# An antibody Fv against a rhodanese domain, change by change

The target is a rhodanese domain-containing protein from Galdieria.

Target sequence: MSVEVVPPKEAQKRVQKEGWKFLDVRTTEEYNQGHPSGSRCIPYMIKEGGEMKPNSSFLSEVRKVFQPSDKILISCQSGRRSSMAAKALKEAGYSQVADVDGGFSKWCSEQLDIEK

Starting antibody Fv, with H: and L: marking its heavy and light chains, each numbered sequentially from its first residue: VH: QVQLVQSGGEVKKPGASVKVSCKASGYINPYSEISWVRQAPGQGLEWMGWIIIHFGITNYEQKFQGRVTMTTDTSTGTAYMELRSLTSDDTAVYYCARLRDWDTRFSVDDNKDVWGQGTTVTVSS VL: DIQLTQSPDSLAVSLGERATINCKSSQSSPYSDILYGELAWYQQKPGQPPKLLIYWASNRYSGVPDRFSGSGSGTDFTLTISSLQAEDVAVYYCQQHLYSTITFGGGTKVDIK

Co-folded model of the target and the binder:
């Protein structure tokens, strides 16, 4: 099953008006430099042994914050990490998951709301 | 030290398909992607798309949507690019590449920029 | 989508003189201090795959001679070879990662005058 991919403007609308929750899967360092308004950070990839690897705690951390019935938008910097994370969430029983096209880079280029 | 080794050159007729392989000769992070880039004779470089090795998630350049299929075989460390409905305009050298990490700015790992040797595909009647 | 326009298409420069190559992106990265410039420069010699010279607009890749430097931000980027050597005869490409896509410039051929 493919994961729905949505433009940043539609993603912001879903968060603001349609009860969608927003998950930023970038590193905490990236998130702290600036992130989409209303997003929470749970890194999908972490640096381990000099290279980036999937965070083994990703799903357990998601489960602490998000219920399987939640509507969740997922974003990363450009789309790579979020595509992997969205697939992982769908496989773990999160049925209403959408990936933000172009990630935070495109979010910023469209001048949408950010926080620090 | 990793190298990307590609399959040999091919001659094809218009309307045929070609499938080029790209095998890593050492460790490559399976959560990274392989890009495919082609170059027609005397022309510039043209990005075709990428595939995330472990997940098989693809992103194709719009020009190639519907004609290209990228796949991976993680058991052999091999990526494949298939281009269908060939025309003479598809005559080119086809490269696979593991480009330096472009996705993150704060999670720098020791990713190297690695290119295959290229595969010449000639489409002629 | 993003287009990269390189200028000039070709350039002839005397040994030891400065060569300057420009690259213009059709779309900038607004928040460059947050997003980093995702612009790279490649060198390609006949019969060889491209070789990375510069990443993030101005960072020299490992093993690249000091005579190569990159600069620029927003939409306008420059590759400079401060003292052209014979081995620098090649075609040079700018490349940009923006969002999930990758775009190459059209190339600039550099020759000895």
């Amino acid at each position: 099953m493919s994961v729905e991919v949505v433009p940043p403007k539609e993603a912001q609308k879903r968060v603001q008006k349609e009860g969608w929750k927003f998950l930023d899967v970038r590193t905490t360092e990236e998130y702290n430099q600036g992130h989409p308004s209303g997003s929470r950070c749970i890194p999908y990839m972490i640096k381990e042994g000099g290279e980036m690897k999937p965070n083994s705690s990703f799903l357990s951390e998601v489960r602490k914050v998000f219920q399987p019935s939640d509507k969740i938008l997922i974003s990363c910097q450009s789309g790579r990490r979020s595509s992997m994370a969205a697939k992982a969430l769908k496989e773990a029983g999160y049925s209403q998951v959408a990936d933000v096209d172009g990630g935070f880079s495109k979010w910023c280029s469209e001048q949408l709301d950010i926080e620090k | 030290q990793v190298q990307l080794v590609q399959s040999g050159g091919e001659v094809k007729k218009p309307g045929a398909s070609v499938k080029v392989s790209c095998k890593a000769s050492g460790y490559i992070n399976p959560y990274s992607e392989i890009s495919w880039v082609r170059q027609a004779p005397g022309q510039g470089l043209e990005w075709m798309g990428w595939i995330i090795i472990h997940f098989g998630i693809t992103n194709y350049e719009q020009k190639f949507q519907g004609r290209v299929t990228m796949t991976t075989d993680t058991s052999t460390g091999t990526a494949y690019m298939e281009l269908r409905s060939l025309t003479s305009d598809d005559t080119a050298v086809y490269y696979c590449a593991r480009l330096r990490d472009w996705d993150t700015r704060f999670s720098v790992d020791d990713n190297k920029d690695v290119w295959g040797q290229g595969t010449t595909v000639t489409v002629s009647s | 989508d993003i287009q990269l326009t390189q200028s000039p298409d070709s350039l002839a420069v005397s040994l030891g003189e400065r060569a300057t190559i420009n690259c213009k992106s059709s779309q900038s990265s607004p928040y460059s201090d947050i997003l980093y410039g995702e612009l790279a420069w490649y060198q390609q010699k006949p019969g060889q795959p491209p070789k990375l010279l510069i990443y993030w607009a101005s960072n020299r890749y490992s093993g690249v001679p000091d005579r190569f430097s990159g600069s620029g931000s927003g939409t306008d980027f420059t590759l400079t070879i401060s003292s052209l050597q014979a081995e620098d005869v090649a075609v040079y490409y700018c490349q940009q990662h923006l969002y999930s896509t990758i775009t190459f410039g059209g190339g600039t051929k550099v020759d000895i005058k």

Nothing here is measured: the structures are computed, and each effect is inferred by comparing how a structure prediction model scores the interfaces.

## Third loops of the heavy and light chains

Trial 1: What happens when H:T104V swaps a small polar side chain for a nonpolar one of similar size, in the third heavy-chain loop?

Prediction: The change is advantageous, ranking better than the starting design, and it becomes the current lead. In the starting design, H:T104 makes only slight contact with target E30 and R81. H:V104 instead rests against target M52, and a likely reason for the gain is that a nonpolar side chain suits a methionine better than a hydroxyl does. Neighbors shift too. H:D103 gains a hydrogen bond to the backbone of target S78, H:R105 settles on Q77 and H:F106 reaches M52. In exchange, H:F106 leaves E29 and L:L35 leaves S105.

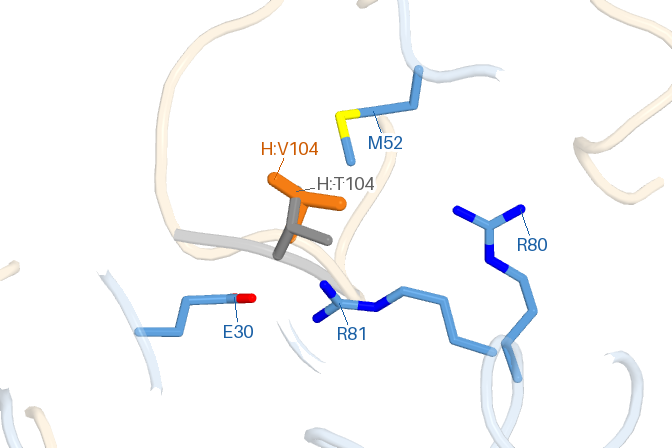
Close-up of H:T104V with target residues E30, M52, R80 and R81; the old side chain is gray, the new one orange and the target's residues blue. Here and below, any dashes link polar atoms that lie close in one sampled model; the text follows the consensus of the predictions, so the two can differ.

Trial 2: What does H:D103A do, one position earlier, where an acidic side chain is cut back to a methyl group?

Prediction: This is strongly damaging. The variant ranks far worse than the current lead, which stays as it is. H:D103 is a busy residue: its side chain forms a salt bridge with target R81, hydrogen-bonds to S78 and to the backbone of S78 and R81, and lies against R80. With H:A103 the model finds no placement it trusts, so no new contacts can be read. Alanine has neither charge nor polar atoms in its side chain, which probably leaves the target's arginines without their acidic partner.

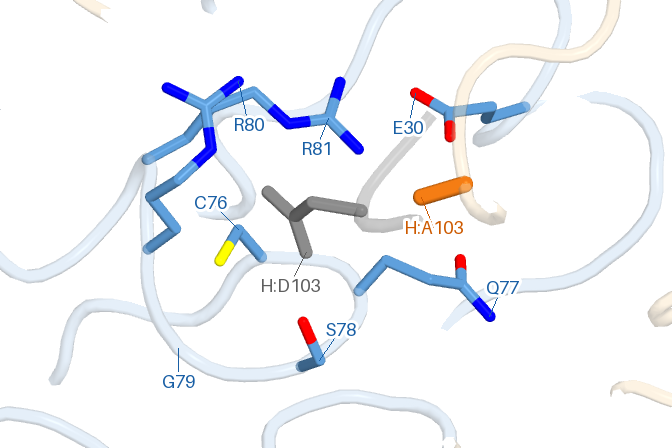
Close-up of H:D103A with target residues E30, C76, Q77, S78, G79, R80 and R81.

Trial 3: How does L:S100I fare, with a small polar residue in the third light-chain loop becoming a larger, nonpolar one?

Prediction: It ranks far worse than the current lead and is not carried forward. L:S100 has only a glancing contact with target S78, and for L:I100 the model offers no reliable pose. A greasy side chain may be a poor neighbor for a polar serine, but so slight a starting contact does not explain so large a drop.

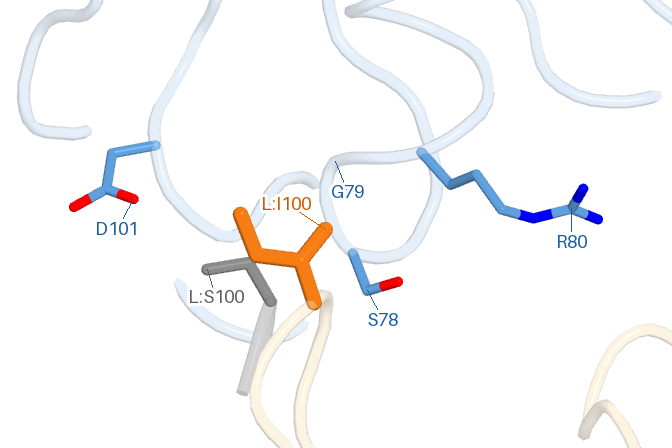
Close-up of L:S100I, the variant laid onto the earlier design's pose, with target residues S78, G79, R80 and D101.

## The tip of the third heavy-chain loop

Trial 4: What is the effect of H:R105I, which trades a long, positively charged side chain for a branched, nonpolar one?

Prediction: The change is expected to destabilize the complex severely, and the current lead is kept. H:R105 lies against target Q77, its one listed contact. H:I105 comes with no dependable pose. Isoleucine lacks arginine's charge and polarity, which may matter beside a polar glutamine, though a single contact hardly accounts for the size of the loss.

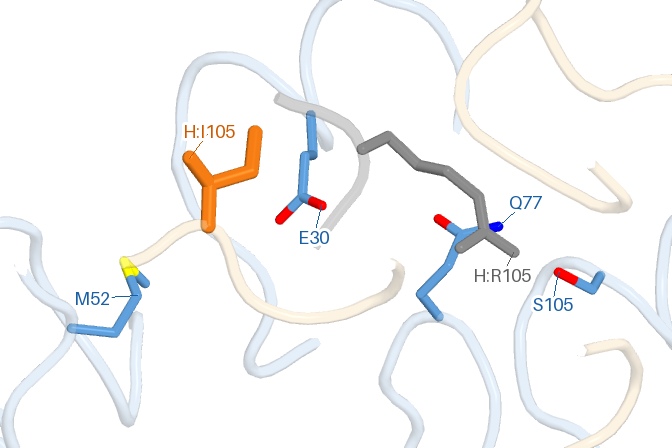
Close-up of H:R105I, the variant laid onto the earlier design's pose, with target residues E30, M52, Q77 and S105.

Trial 5: And H:F106L, where an aromatic ring gives way to a smaller nonpolar side chain?

Prediction: Far worse than the current lead, so H:F106 remains. The phenylalanine touches four target residues, T27, E30, K47 and M52. Leucine is nonpolar as well, yet the model cannot place the variant with confidence. Since greasiness is preserved, the likelier losses are the ring and its size.

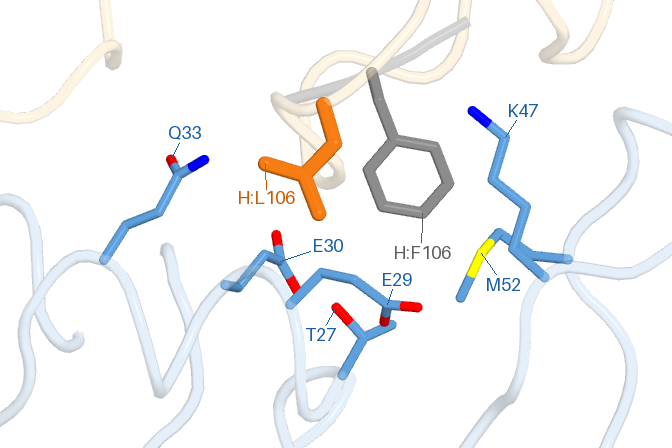
Close-up of H:F106L with target residues T27, E29, E30, Q33, K47 and M52.

Trial 6: Does position 105 accept H:R105S, a short, polar, uncharged side chain?

Prediction: It is strongly damaging, and the current lead does not move. The contact at stake is again the one between H:R105 and target Q77, and H:S105 yields no trustworthy pose. Serine is polar, so polarity alone does not seem to be enough here; arginine's length, its charge or both may be needed.

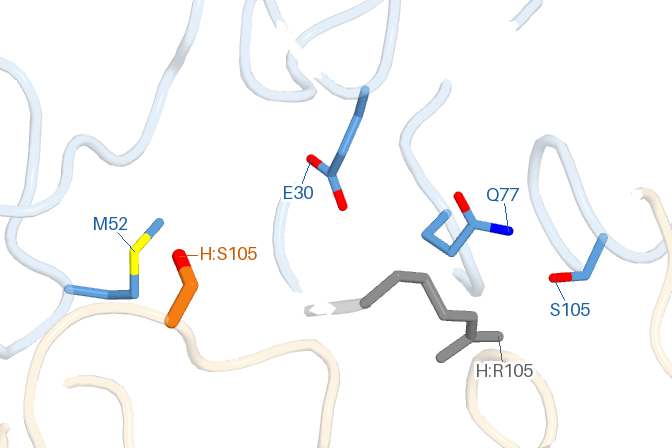
Close-up of H:R105S, the variant laid onto the earlier design's pose, with target residues E30, M52, Q77 and S105.

Trial 7: What becomes of the complex with H:D103S, which keeps a polar side chain but removes the negative charge?

Prediction: The complex is heavily destabilized, and the change is dropped. The aspartate's salt bridge with target R81 and its hydrogen bonds around S78 and R81 are what the current lead has at this position. Serine could still hydrogen-bond, but it cannot form a salt bridge, and the model reaches no firm pose. Together with the alanine result, this suggests that the negative charge itself matters.

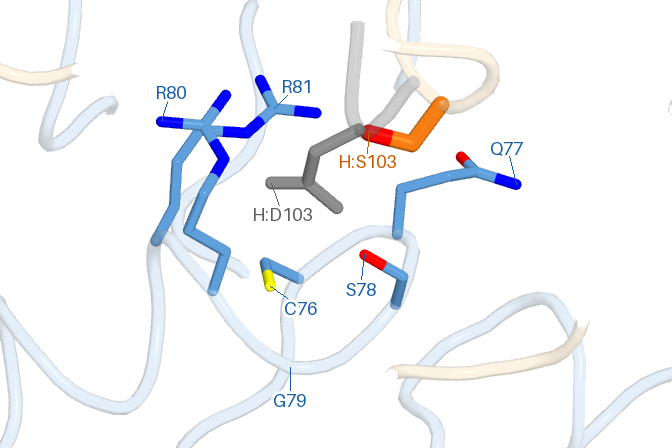
Close-up of H:D103S with target residues C76, Q77, S78, G79, R80 and R81.

Trial 8: How does H:R105L compare, with an unbranched-at-the-base nonpolar side chain replacing the arginine?

Prediction: It ranks far worse, and H:R105 stays in the current lead. As with isoleucine and serine, the packing on target Q77 is replaced by a pose too uncertain to interpret. The three replacements differ in shape and polarity but all lack a positive charge, so charge is a reasonable suspect, if not a proven one.

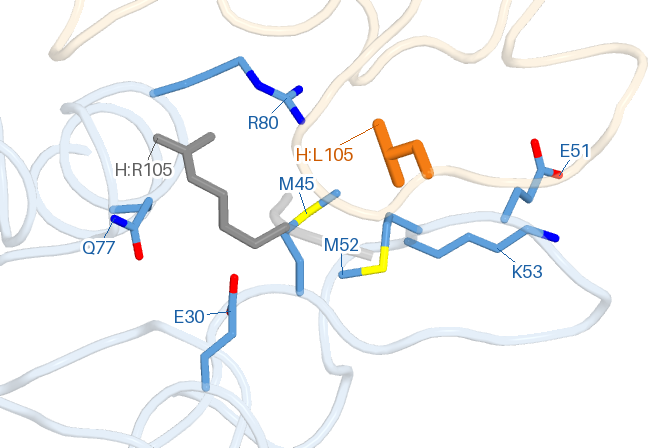
Close-up of H:R105L, the variant laid onto the earlier design's pose, with target residues E30, M45, E51, M52, K53, Q77 and R80.

## Second and third heavy-chain loops

Trial 9: In the second heavy-chain loop, what does H:I52R do by putting a long, charged side chain where a nonpolar one sits?

Prediction: The change is severely damaging and is not adopted. H:I52 packs against target R80 and M84. No confident placement emerges for H:R52. A second positive charge close to R80 would be expected to repel it, and arginine is also a less natural partner than isoleucine for the methionine.

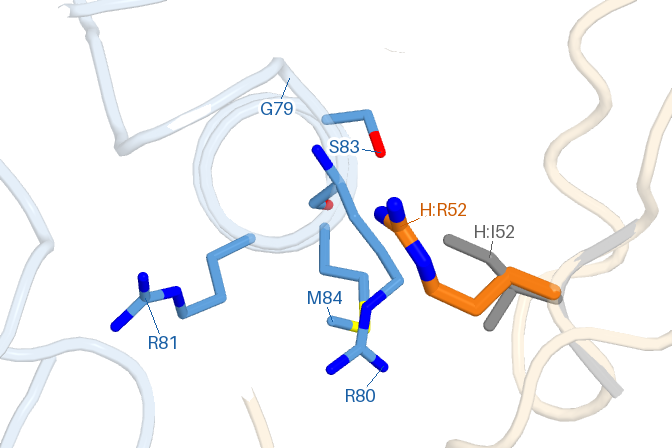
Close-up of H:I52R, the variant laid onto the earlier design's pose, with target residues G79, R80, R81, S83 and M84.

Trial 10: What if the charge at position 103 is reversed, as in H:D103K?

Prediction: The variant ranks far worse than the current lead, which is retained. H:D103 pairs with target R81 and packs on R80; a lysine would bring positive charge to a patch that is already positive. Repulsion is the probable cause, although the model settles on no pose in which it could be seen.

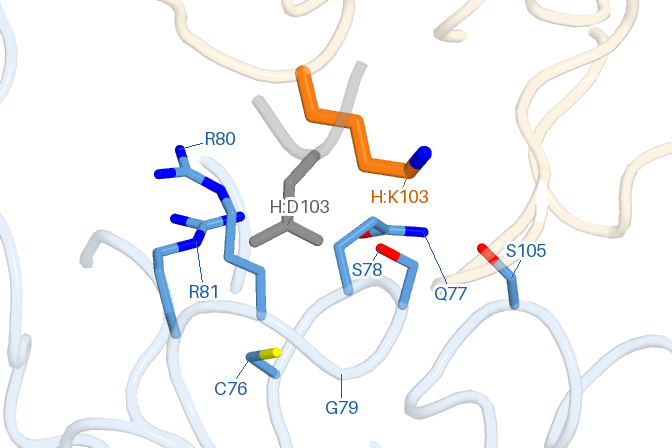
Close-up of H:D103K, the variant laid onto the earlier design's pose, with target residues C76, Q77, S78, G79, R80, R81 and S105.

## First heavy-chain loop

Trial 11: What does H:E33D do, keeping the acid but shortening the side chain?

Prediction: It is highly advantageous, ranking far better, and takes over as the current lead. Both H:E33 and H:D33 form a salt bridge with target R80, so the key contact is kept rather than created. Nearby, H:D103 adds a hydrogen bond to the backbone of G79 and packing on R81. The shorter acid may simply fit better, but the contacts do not fully explain a gain of this size.

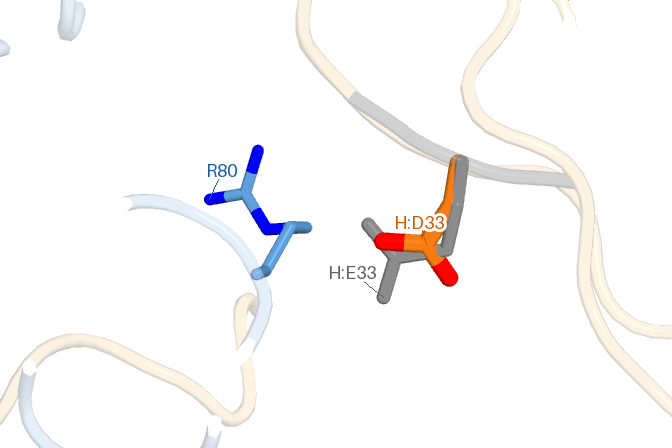
Close-up of H:E33D with target residue R80.

## Light-chain loops

Trial 12: At the light-chain position seen earlier, what is the effect of L:S100R, a long and positively charged replacement?

Prediction: The change is expected to stabilize the complex. It ranks better and is carried forward as the current lead. L:S100 shares only a backbone-to-backbone hydrogen bond with target S78. L:R100 forms a salt bridge with D99 and packs on D101, while L:P30 gives up its contact with C108. Opposite charges offer a simple reason for the gain. Isoleucine, also larger than serine but uncharged, fares badly here, so added bulk alone is not the answer.

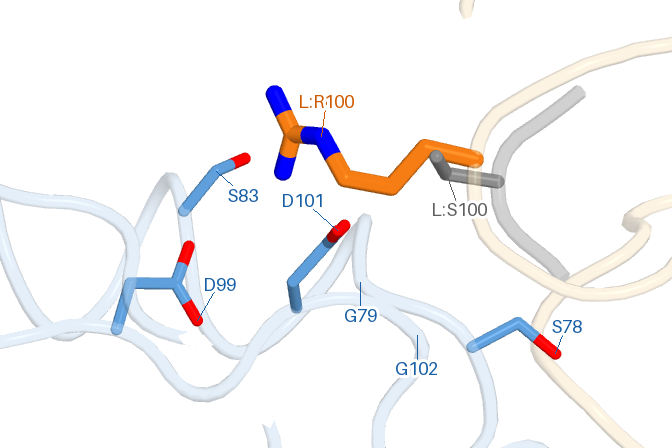
Close-up of L:S100R with target residues S78, G79, S83, D99, D101 and G102.

Trial 13: In the first light-chain loop, does L:D33T, from acidic to neutral, alter the ranking?

Prediction: The change is tolerated, with a ranking about level with the current lead, which is left unchanged. Neither L:D33 nor L:T33 has a steady contact with the target, which fits the flat result. The differences lie elsewhere and are small: L:Y31 gains packing on target S109, and H:D103 loses its packing on C76.

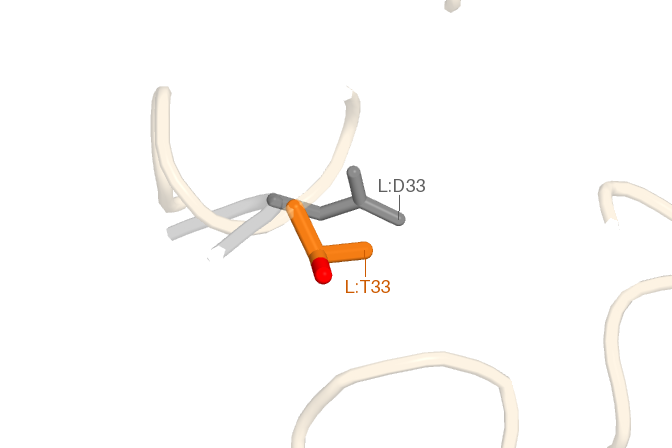
Close-up of L:D33T, with no target residue close enough to be drawn.

## First heavy-chain loop, position 31

Trial 14: What follows from H:Y31Q, which replaces an aromatic side chain with a polar, uncharged one?

Prediction: The result is strongly damaging, and the current lead keeps its tyrosine. H:Y31 packs on target M45, P54 and M84, and its backbone hydrogen-bonds to R80. H:Q31 retains the backbone bond and the M45 contact but loses P54 and M84, plausibly because glutamine lacks the broad aromatic surface that suits these nonpolar residues. Losses also appear further off: H:Y27 no longer touches E51, and H:D110 drops its backbone bond with G50. L:Y31 does gain packing on Q111, a small return.

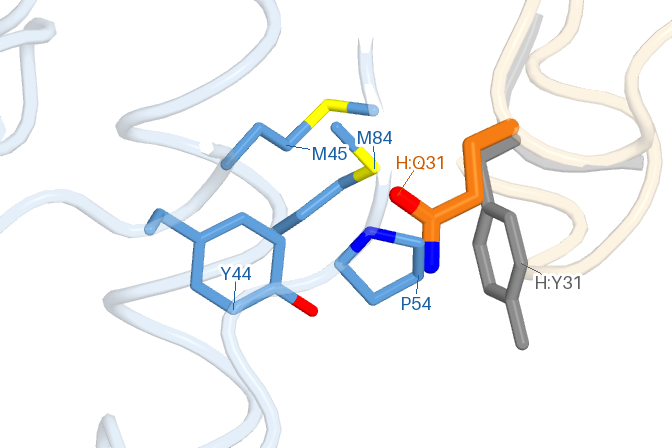
Close-up of H:Y31Q with target residues Y44, M45, P54 and M84.

## The final design

The overall best is the lead from trial 12, which carries H:T104V, H:E33D and L:S100R. It ranks far better than the starting design, and the model is confident of its predicted interface.

Final design: VH: QVQLVQSGGEVKKPGASVKVSCKASGYINPYSDISWVRQAPGQGLEWMGWIIIHFGITNYEQKFQGRVTMTTDTSTGTAYMELRSLTSDDTAVYYCARLRDWDVRFSVDDNKDVWGQGTTVTVSS VL: DIQLTQSPDSLAVSLGERATINCKSSQSSPYSDILYGELAWYQQKPGQPPKLLIYWASNRYSGVPDRFSGSGSGTDFTLTISSLQAEDVAVYYCQQHLYRTITFGGGTKVDIK

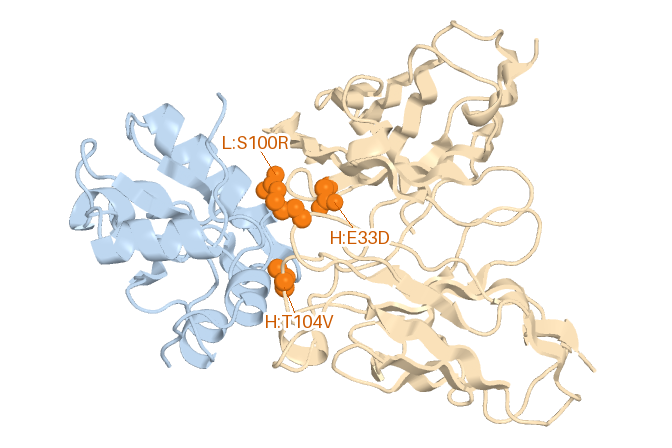
The whole final complex, with the target pale blue, the binder pale orange and the side chains that differ from the start shown as orange spheres.

## What this target wants from a binder

The predictions favor acids facing the target's arginines. At H:103, aspartate outranks alanine, serine and lysine by a wide margin, so a negative charge looks essential and a positive one should be avoided. At H:33, the shorter aspartate is preferred to glutamate, with the salt bridge to R80 present in both.

Around target M52, M84 and P54, they favor nonpolar or aromatic side chains: valine over threonine at H:104, phenylalanine over leucine at H:106, tyrosine over glutamine at H:31 and isoleucine over arginine at H:52. Polar or charged replacements do poorly at the last two, and at H:106 even a smaller nonpolar one does.

Positive charge has its own place. At L:100, arginine meets target D99 and D101, whereas isoleucine is strongly disfavored. At H:105, arginine is preferred to isoleucine, leucine and serine, though its contact with Q77 leaves the reason uncertain. L:33 appears free to vary, at least between aspartate and threonine.

Where the model finds no reliable pose, the ranking is clearer than its cause, and whether any of these designs really binds remains unknown.